# Side-chain requirements for a nanobody against a dynein light chain

The site on the dynein light chain of *Hepatospora eriocheir* posed a problem of mixed chemistry. An N-terminal strand lay beside a helical surface where nonpolar side chains were interspersed with lysines and acids. A binder covering such a surface must compensate for the water it displaces from polar groups.

Target sequence: MGEVKKIKFKSKNVKKILLDFVLEIFANFKEESLPERVNIIKDKLDEKFDGGWNVWCGKHITGVCTYITRTFIEFEHDEVFYTIYQTYTPK

Starting nanobody: QVQLQESGGGLVQAGGSLRLSCKASGIIFSDYSVTWYRQAPGKERELVALIFPSGTVFTVDSVKGRFTISRDNVQNTVYLEMNNLKPEDTAVYYCNATDLRRDVEYWGQGTQVTVSS

Folding the sequences together gives this model.
Amino acid sequence: MGEVKKIKFKSKNVKKILLDFVLEIFANFKEESLPERVNIIKDKLDEKFDGGWNVWCGKHITGVCTYITRTFIEFEHDEVFYTIYQTYTPK
Amino acid sequence: QVQLQESGGGLVQAGGSLRLSCKASGIIFSDYSVTWYRQAPGKERELVALIFPSGTVFTVDSVKGRFTISRDNVQNTVYLEMNNLKPEDTAVYYCNATDLRRDVEYWGQGTQVTVSS
């Protein structure tokens, strides 16, 4: 029986492979601090999906960004908001 | 040929229960992350629940405590048990299978769930 995690998604038009990749990383966090979490998520995304990833988290985030279509992930867990998106891919 | 087939939908009164099934052929479901989505008339498709190969489960807040996702690897099937159904749960429910290692994604055709007041 696997662990159940409660999460609230705010974006709905994201590539499934990206969403699952991020959630699998997130599922493995235990005591990592928020700065450690954003670094880990970005490093793994940059390694797997080639560059240009941006990762933010905090109790309150307000912003507007331009991103590559279907790469915007936004969710909340334990009152922390995570925002993840890609701004370019290398040639 | 890969096929995901949803079943178990139907008409049910508010407060009732249903169990949806998503049976796979052409792939081994235990290697895939499997997600139930739903789409109500006039609304965008939304994620409801997700189960990883590890068995870790995610559910959205709107269905927390009422819906349970599970996997039966012998039957190559994933289930969504829906309890205490509300009219707001009325939608077509879709099964999706994704393999992170191969960047592969499959969708089922959907099963209608209608909850009457």
């Amino acid at each position: 029986m696997g662990e159940v995690k409660k999460i609230k998604f705010k974006s709905k038009n994201v590539k499934k492979i990206l969403l699952d990749f991020v959630l699998e990383i997130f599922a493995n966090f235990k005591e990592e601090s928020l700065p450690e979490r954003v670094n880990i998520i970005k490093d793994k995304l940059d390694e797997k999906f080639d560059g240009g990833w941006n990762v933010w988290c905090g109790k309150h985030i307000t912003g507007v960004c331009t991103y590559i279509t279907r790469t915007f992930i936004e969710f909340e867990h334990d009152e922390v908001f995570y925002t993840i998106y890609q701004t370019y891919t290398p040639k | 040929q890969v096929q995901l087939q949803e079943s178990g939908g139907g008409l049910v009164q508010a407060g009732g229960s249903l169990r949806l099934s998503c049976k796979a052929s052409g792939i081994i479901f235990s290697d895939y992350s499997v997600t139930w989505y739903r789409q109500a008339p006039g609304k965008e498709r939304e994620l409801v629940a997700l189960i990883f190969p590890s068995g870790t489960v995610f559910t959205v807040d709107s269905v927390k405590g009422r819906f349970t996702i599970s996997r039966d690897n012998v039957q190559n099937t994933v289930y969504l048990e829906m309890n205490n159904l509300k009219p707001e749960d009325t939608a077509v429910y879709y099964c999706n299978a994704t393999d992170l290692r191969r960047d592969v994604e499959y969708w089922g055709q959907g099963t209608q769930v209608t909850v009457s007041s």

All structures and binding outcomes were computed, and none was measured. Residues were numbered sequentially along each chain, without an antibody numbering scheme. Each variant was made from, and compared with, the best nanobody so far, termed the reference.

Initially, V57 and T59 in the nanobody's second binding loop, CDR2, paired with the backbone of the target strand, while F52 lay against the helix. S33 in CDR1 hydrogen-bonded to target D20, and L100 and D103 in CDR3 rested on target I17.

## The helix face and its flanks

The first variant, S to T at position 33 with L to M at position 50, was predicted to bind far worse. S33 had bonded to target D20, and L50 had grazed target K16, D20 and L23, but the variant yielded no reliable complex. Threonine's extra methyl or methionine's longer chain may have crowded the helix, although the two effects could not be separated.

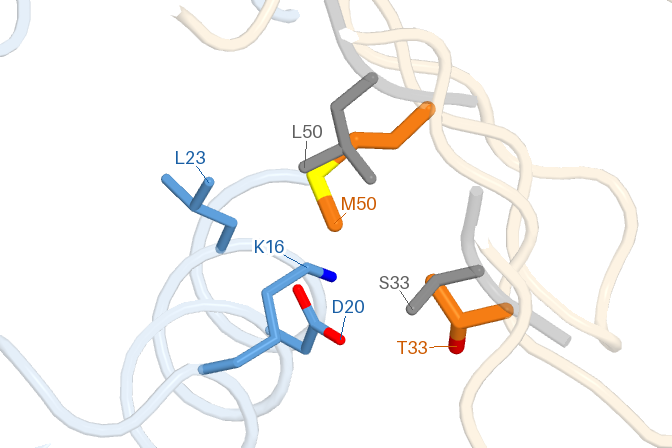
S to T at position 33 and L to M at position 50 near target K16, D20 and L23, with old side chains gray, new ones orange and target residues blue. Dashes in these pictures mark polar contacts in a single prediction; the text follows the consensus of the predictions, so the two can differ.

Mutating V to I at position 57 and F to I at position 58 gave better predicted binding, and both mutations were kept. I57 preserved the backbone hydrogen bonds to target E3 and K5 and the contact with V4. I58 still touched target I7 and L23 but gave up the ring's contacts with K5, F26 and A27. The contacts alone therefore did not explain the gain.

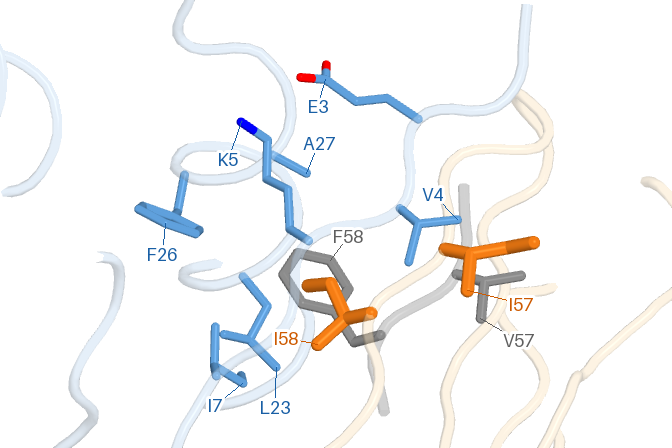
V to I at position 57 and F to I at position 58, with target V4, I7, L23 and F26.

A variant with I to R at position 57 and D to L at position 103 was also predicted to bind better and became the reference. R57 maintained the strand pairing and added a hydrogen bond to the backbone of target G2. Whereas D103 had touched only target I17, L103 also reached K48 and F49, plausibly because leucine suited the nonpolar side chains and lysine's hydrocarbon stem. Elsewhere, binder F52 and T56 gained contact with target A27, while S33 lost its bond to target D20. Either mutation could have supplied the benefit.

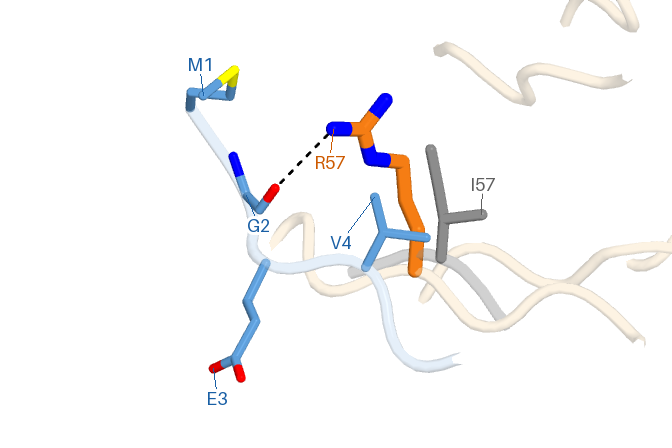
I to R at position 57 beside target M1, G2, E3 and V4.

The single mutation L to I at position 50 led to better predicted binding and was carried forward. Leucine had rested against target L23, whereas isoleucine only brushed D20, and binder T56 gained a hydrogen bond to target N28. The benefit may thus have been indirect, with the β-branched side chain adjusting how CDR2 sat.

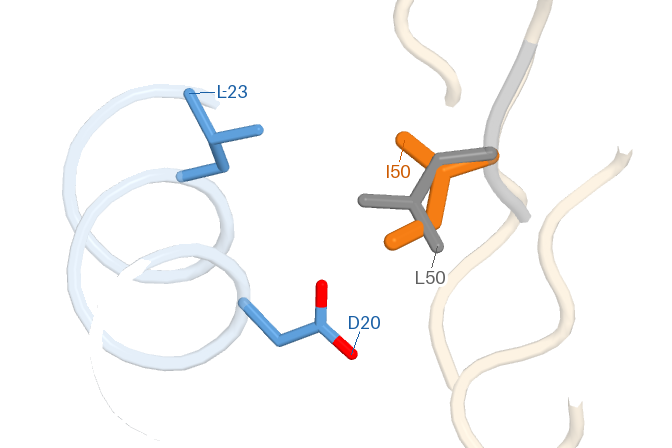
L to I at position 50, with target D20 and L23.

## The N-terminal strand and the adjacent helix

With I to L at position 58 and T to S at position 59, the nanobody was predicted to bind far worse. L58 retained target I7, L23, F26 and A27 and added K5, while S59 kept the backbone bonds to target K5 and I7. The contacts offered no explanation. Both mutations removed β-branching, however, which generally favors an extended backbone and may have helped this segment pair with the target.

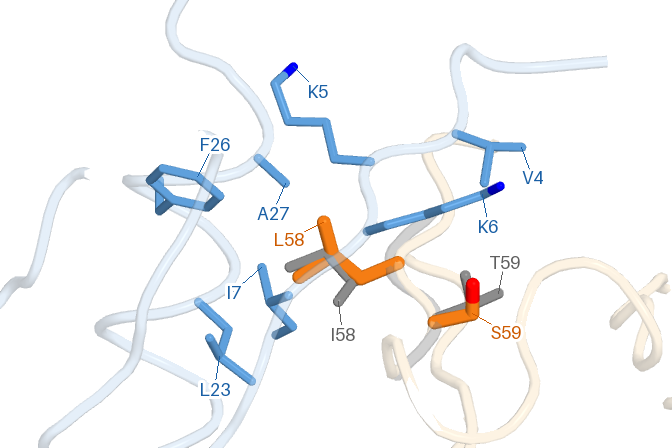
I to L at position 58 and T to S at position 59, with target K5, I7, L23 and A27.

Predicted binding was also far worse after mutating S to D at position 54 and R to Y at position 57. Position 54 stayed marginal, near target N28. Y57 paired with the backbone of target G2 and V4, where arginine had paired with E3 and K5, and it also bonded to E3. Meanwhile, binder T56 lost its bond to target N28 and binder T59 its backbone bond to target I7, losses that may have outweighed the new contacts.

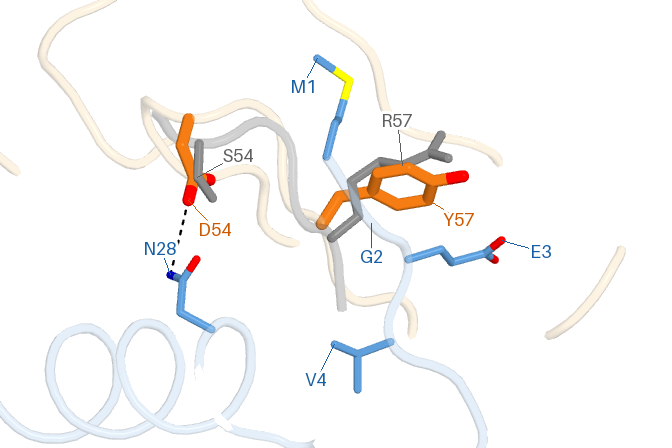
S to D at position 54 and R to Y at position 57, with target G2, E3, V4 and N28.

The next variant combined S to R at position 54, G to S at position 55 and T to I at position 98, and was predicted to bind better. All three mutations entered the reference. R54 made no persistent contact, while S55 settled against target M1. Where T98 had only skimmed target K16, I17 and D20, I98 packed against them. Replacing a hydroxyl with a larger hydrocarbon group plausibly filled space over the helix, although this mutation was not tested alone.

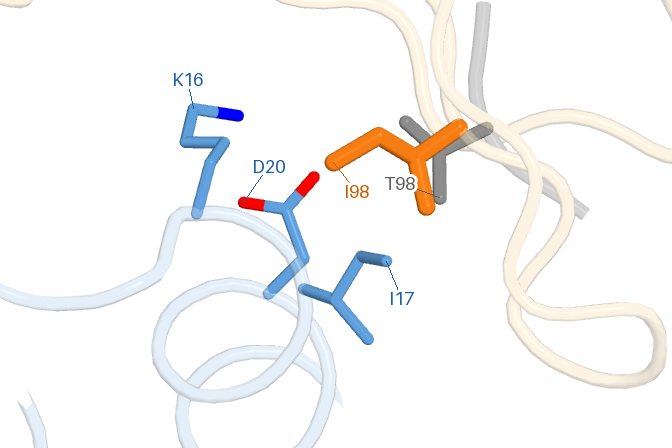
T to I at position 98, with target K16, I17 and D20.

Mutation of T to L at position 56, I to E at position 58 and R to F at position 101 produced a nanobody predicted to bind far worse. It could not be placed on the target with confidence. Leucine lacked the hydroxyl available to T56 for bonding to target N28, and R101 had made a backbone hydrogen bond with target K48. Glutamate was a likely liability, since it put a charge where I58 had lain among nonpolar target V4, I7, L23 and A27.

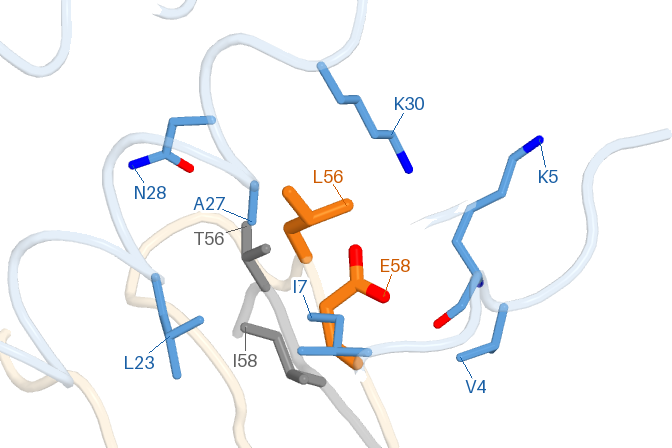
T to L at position 56 and I to E at position 58, with target I7, L23, A27 and N28.

## The middle of the helix

A variant carrying F to L at position 52, R to N at position 54 and T to N at position 56 was predicted to bind worse. F52 had spanned target D20, L23, E24 and A27, whereas leucine reached only L23 and E24. N54 gained a hydrogen bond to target N28, but N56 lost threonine's bond to that residue and its contact with G2. Reduced coverage of the helix was one plausible cause.

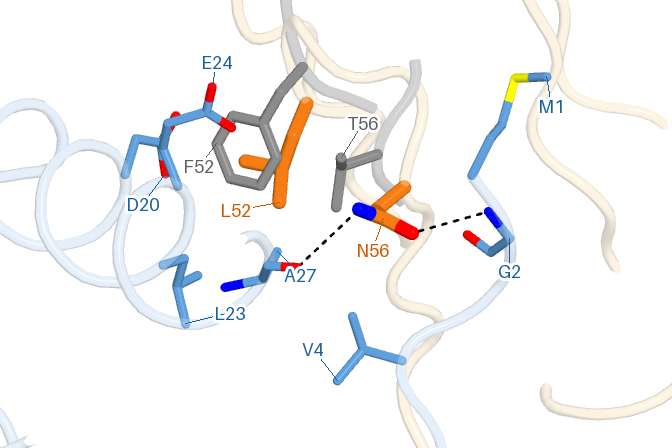
F to L at position 52 and T to N at position 56, with target G2, D20, L23, E24 and A27.

Pairing F to I at position 52 with R to H at position 57 made predicted binding far worse. I52 likewise reached only target L23 and E24. In this reference R57 paired with the backbone of target G2 and V4, so that register was evidently acceptable in itself. H57 merely grazed target V4 and K5, and binder T59 lost its backbone bond to target I7. Both the helix and strand contacts appeared to suffer.

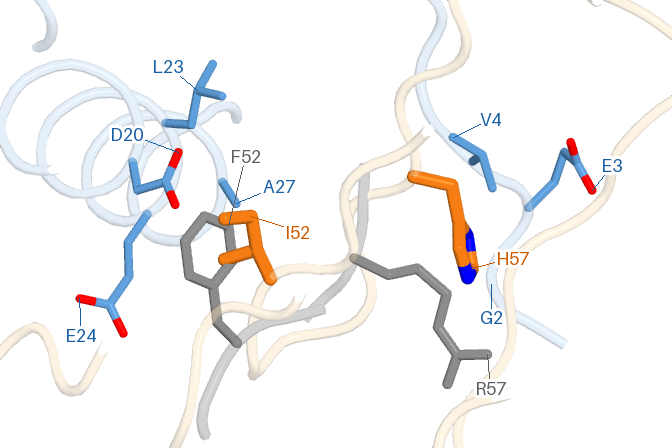
F to I at position 52 and R to H at position 57, with target G2, V4, L23 and E24.

On its own, S to E at position 33 sufficed for far worse predicted binding. Serine had hydrogen-bonded to target D20, and no dependable complex emerged with glutamate. A longer, negatively charged side chain would be expected to repel that aspartate and could not replace serine as a hydrogen-bond donor.

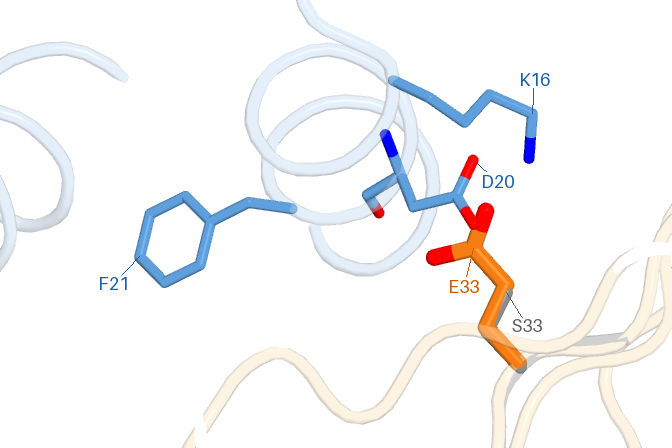
S to E at position 33, laid onto the reference pose beside target K16, D20 and F21.

## The CDR3 patch and the CDR2 edge

The variant with L to K at position 100 was predicted to bind far worse. Leucine had covered target I17, D20, F21 and E24, while lysine left the binding mode unresolved. Although the nearby acids might seem to invite a positive charge, the result suggested that nonpolar packing against I17 and F21 mattered more.

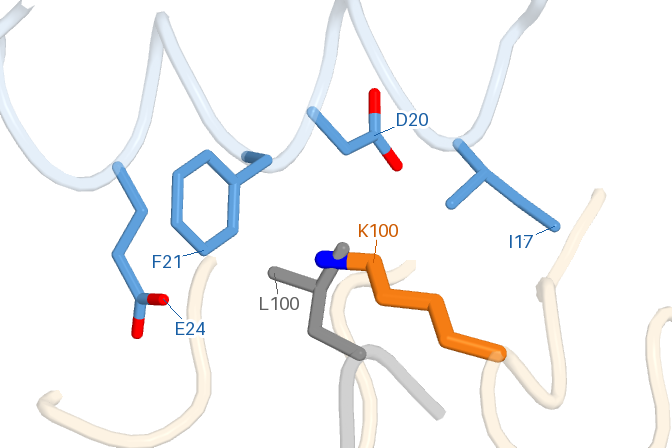
L to K at position 100, laid onto the reference pose with target I17, D20, F21 and E24.

Together, F to L at position 52, T to Y at position 56 and E to D at position 105 gave far worse predicted binding. L52 held only target L23. Y56 touched target V4, A27 and K30 but lacked the bond to N28, and the shorter D105 no longer kept hold of target K16. Binder T59 again lost its backbone bond to target I7, so the damage may have been spread across the interface.

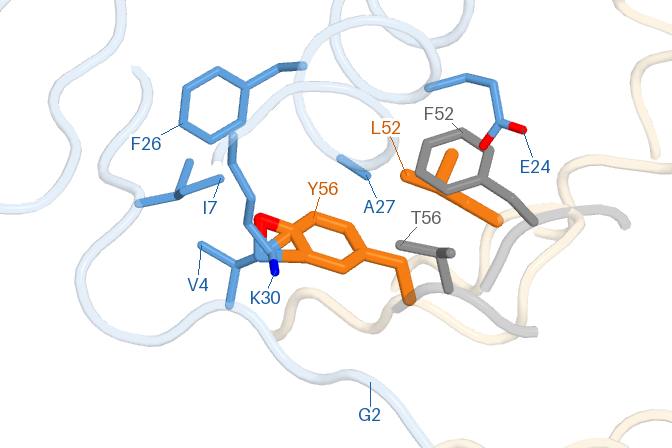
F to L at position 52 and T to Y at position 56, with target V4, E24, A27 and K30.

When L was mutated to R at position 103, the nanobody was predicted to bind far worse. Leucine had lain against target I17 and F49, and no trustworthy arrangement was found with arginine. This nonpolar patch probably could not compensate for burying a large, charged group.

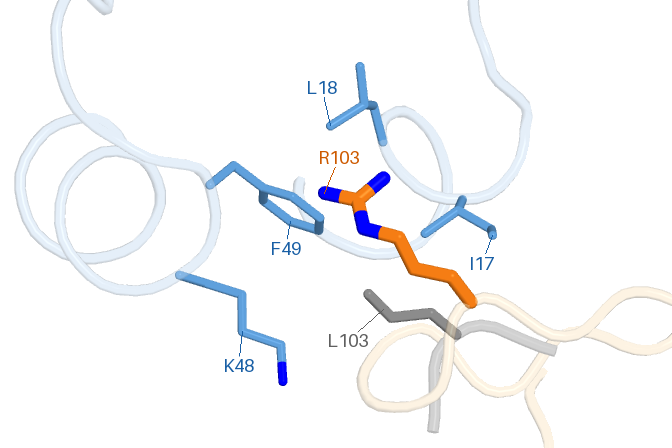
L to R at position 103, overlaid on the reference pose with target I17, K48 and F49.

The combination of F to D at position 52, R to N at position 54 and R to I at position 57 was predicted to bind far worse. Its placement on the target was uncertain. R54 had made no lasting contact, and isoleucine had supported strand pairing at position 57 earlier. Suspicion therefore fell on D52, which replaced an aromatic ring with an acid beside target D20 and E24, although its effect was not isolated.

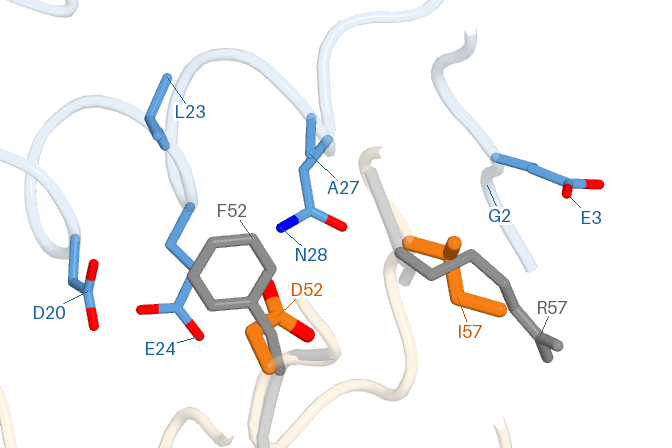
F to D at position 52 and R to I at position 57, overlaid on the reference pose with target G2, E3, D20 and E24.

Mutating I to V at position 58 alongside L to R at position 103 also gave far worse predicted binding. No convincing complex remained to show whether valine could preserve isoleucine's contacts with target V4, I7, L23 and A27. Because R103 alone had produced the same outcome, this variant said little about valine.

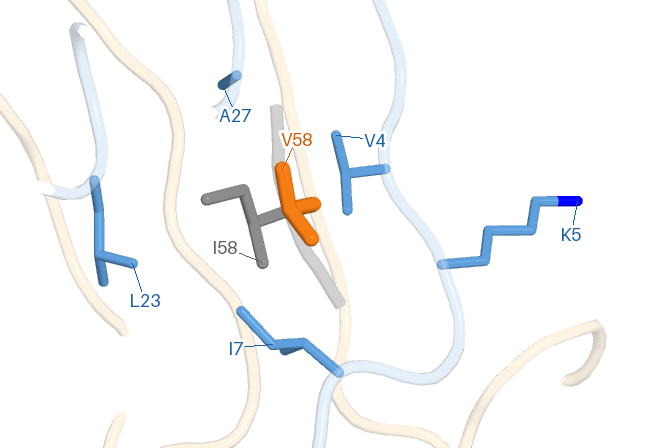
I to V at position 58, laid onto the reference pose with target V4, I7, L23 and A27.

## The surface around target D20

A variant with I to L at position 50 and R to A at position 101 was predicted to bind far worse. L50 regained firm contact with target L23, and A101 preserved the backbone hydrogen bond with target K48, so the contacts did not account for the decline. The result agreed with the earlier preference for isoleucine at position 50, although losing the arginine side chain may also have contributed.

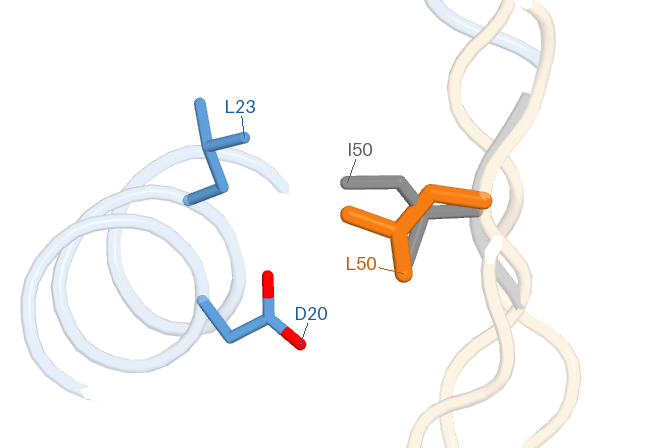
I to L at position 50, with target D20 and L23.

Replacing I with W at position 98 left predicted binding far worse. Isoleucine had fitted against target K16, I17 and D20, whereas tryptophan gave no well-defined complex. The space that accepted the step from threonine to isoleucine was probably too small for an indole ring.

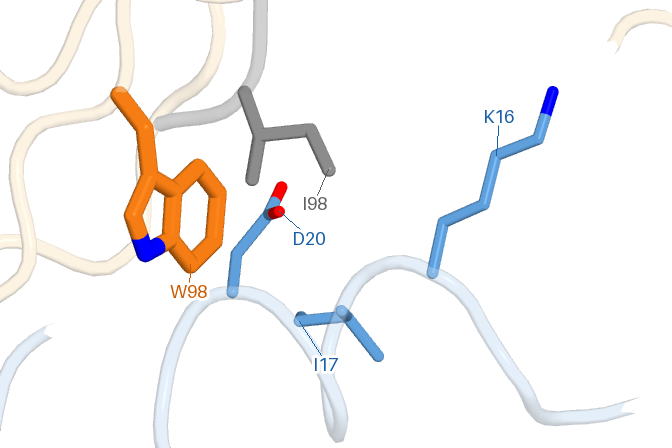
I to W at position 98, overlaid on the reference pose with target K16, I17 and D20.

## The interface as a whole

The best design was the reference established by the mutations at positions 54, 55 and 98. It differed from the starting nanobody by I50, R54, S55, R57, I58, I98 and L103, and was predicted to bind far better, with a confidently modelled interface.

Final nanobody: QVQLQESGGGLVQAGGSLRLSCKASGIIFSDYSVTWYRQAPGKERELVAIIFPRSTRITVDSVKGRFTISRDNVQNTVYLEMNNLKPEDTAVYYCNAIDLRRLVEYWGQGTQVTVSS

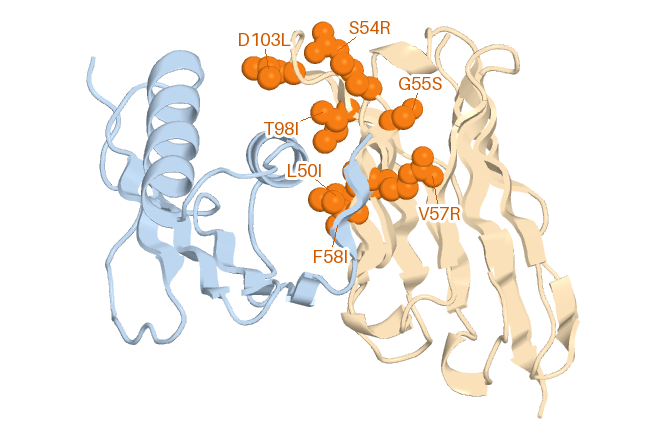
The final complex, with the target pale blue, the binder pale orange and side chains that differ from the start as orange spheres.

The predictions favored a binder that paired with the target's N-terminal strand through positions 57 and 59 while covering the helix with nonpolar side chains. In CDR2, this meant R57 followed by β-branched I58 and T59, an aromatic F52 across the helix, isoleucine over leucine at position 50, and T56 bonding to target N28. Apart from position 50, these preferences came from combined mutations. In CDR3, the predictions favored medium-sized aliphatic residues at positions 98, 100 and 103, around target I17, F21 and F49. Position 33 was best left as a small hydrogen-bond donor facing target D20.

The clearest things to avoid were glutamate at binder position 33, a bulky ring at 98 and positive charge at 100 or 103. With less certainty, the predictions also disfavored acids at 52 or 58, removal of the ring at 52, and mutations that loosened the backbone pairing between binder T59 and target I7.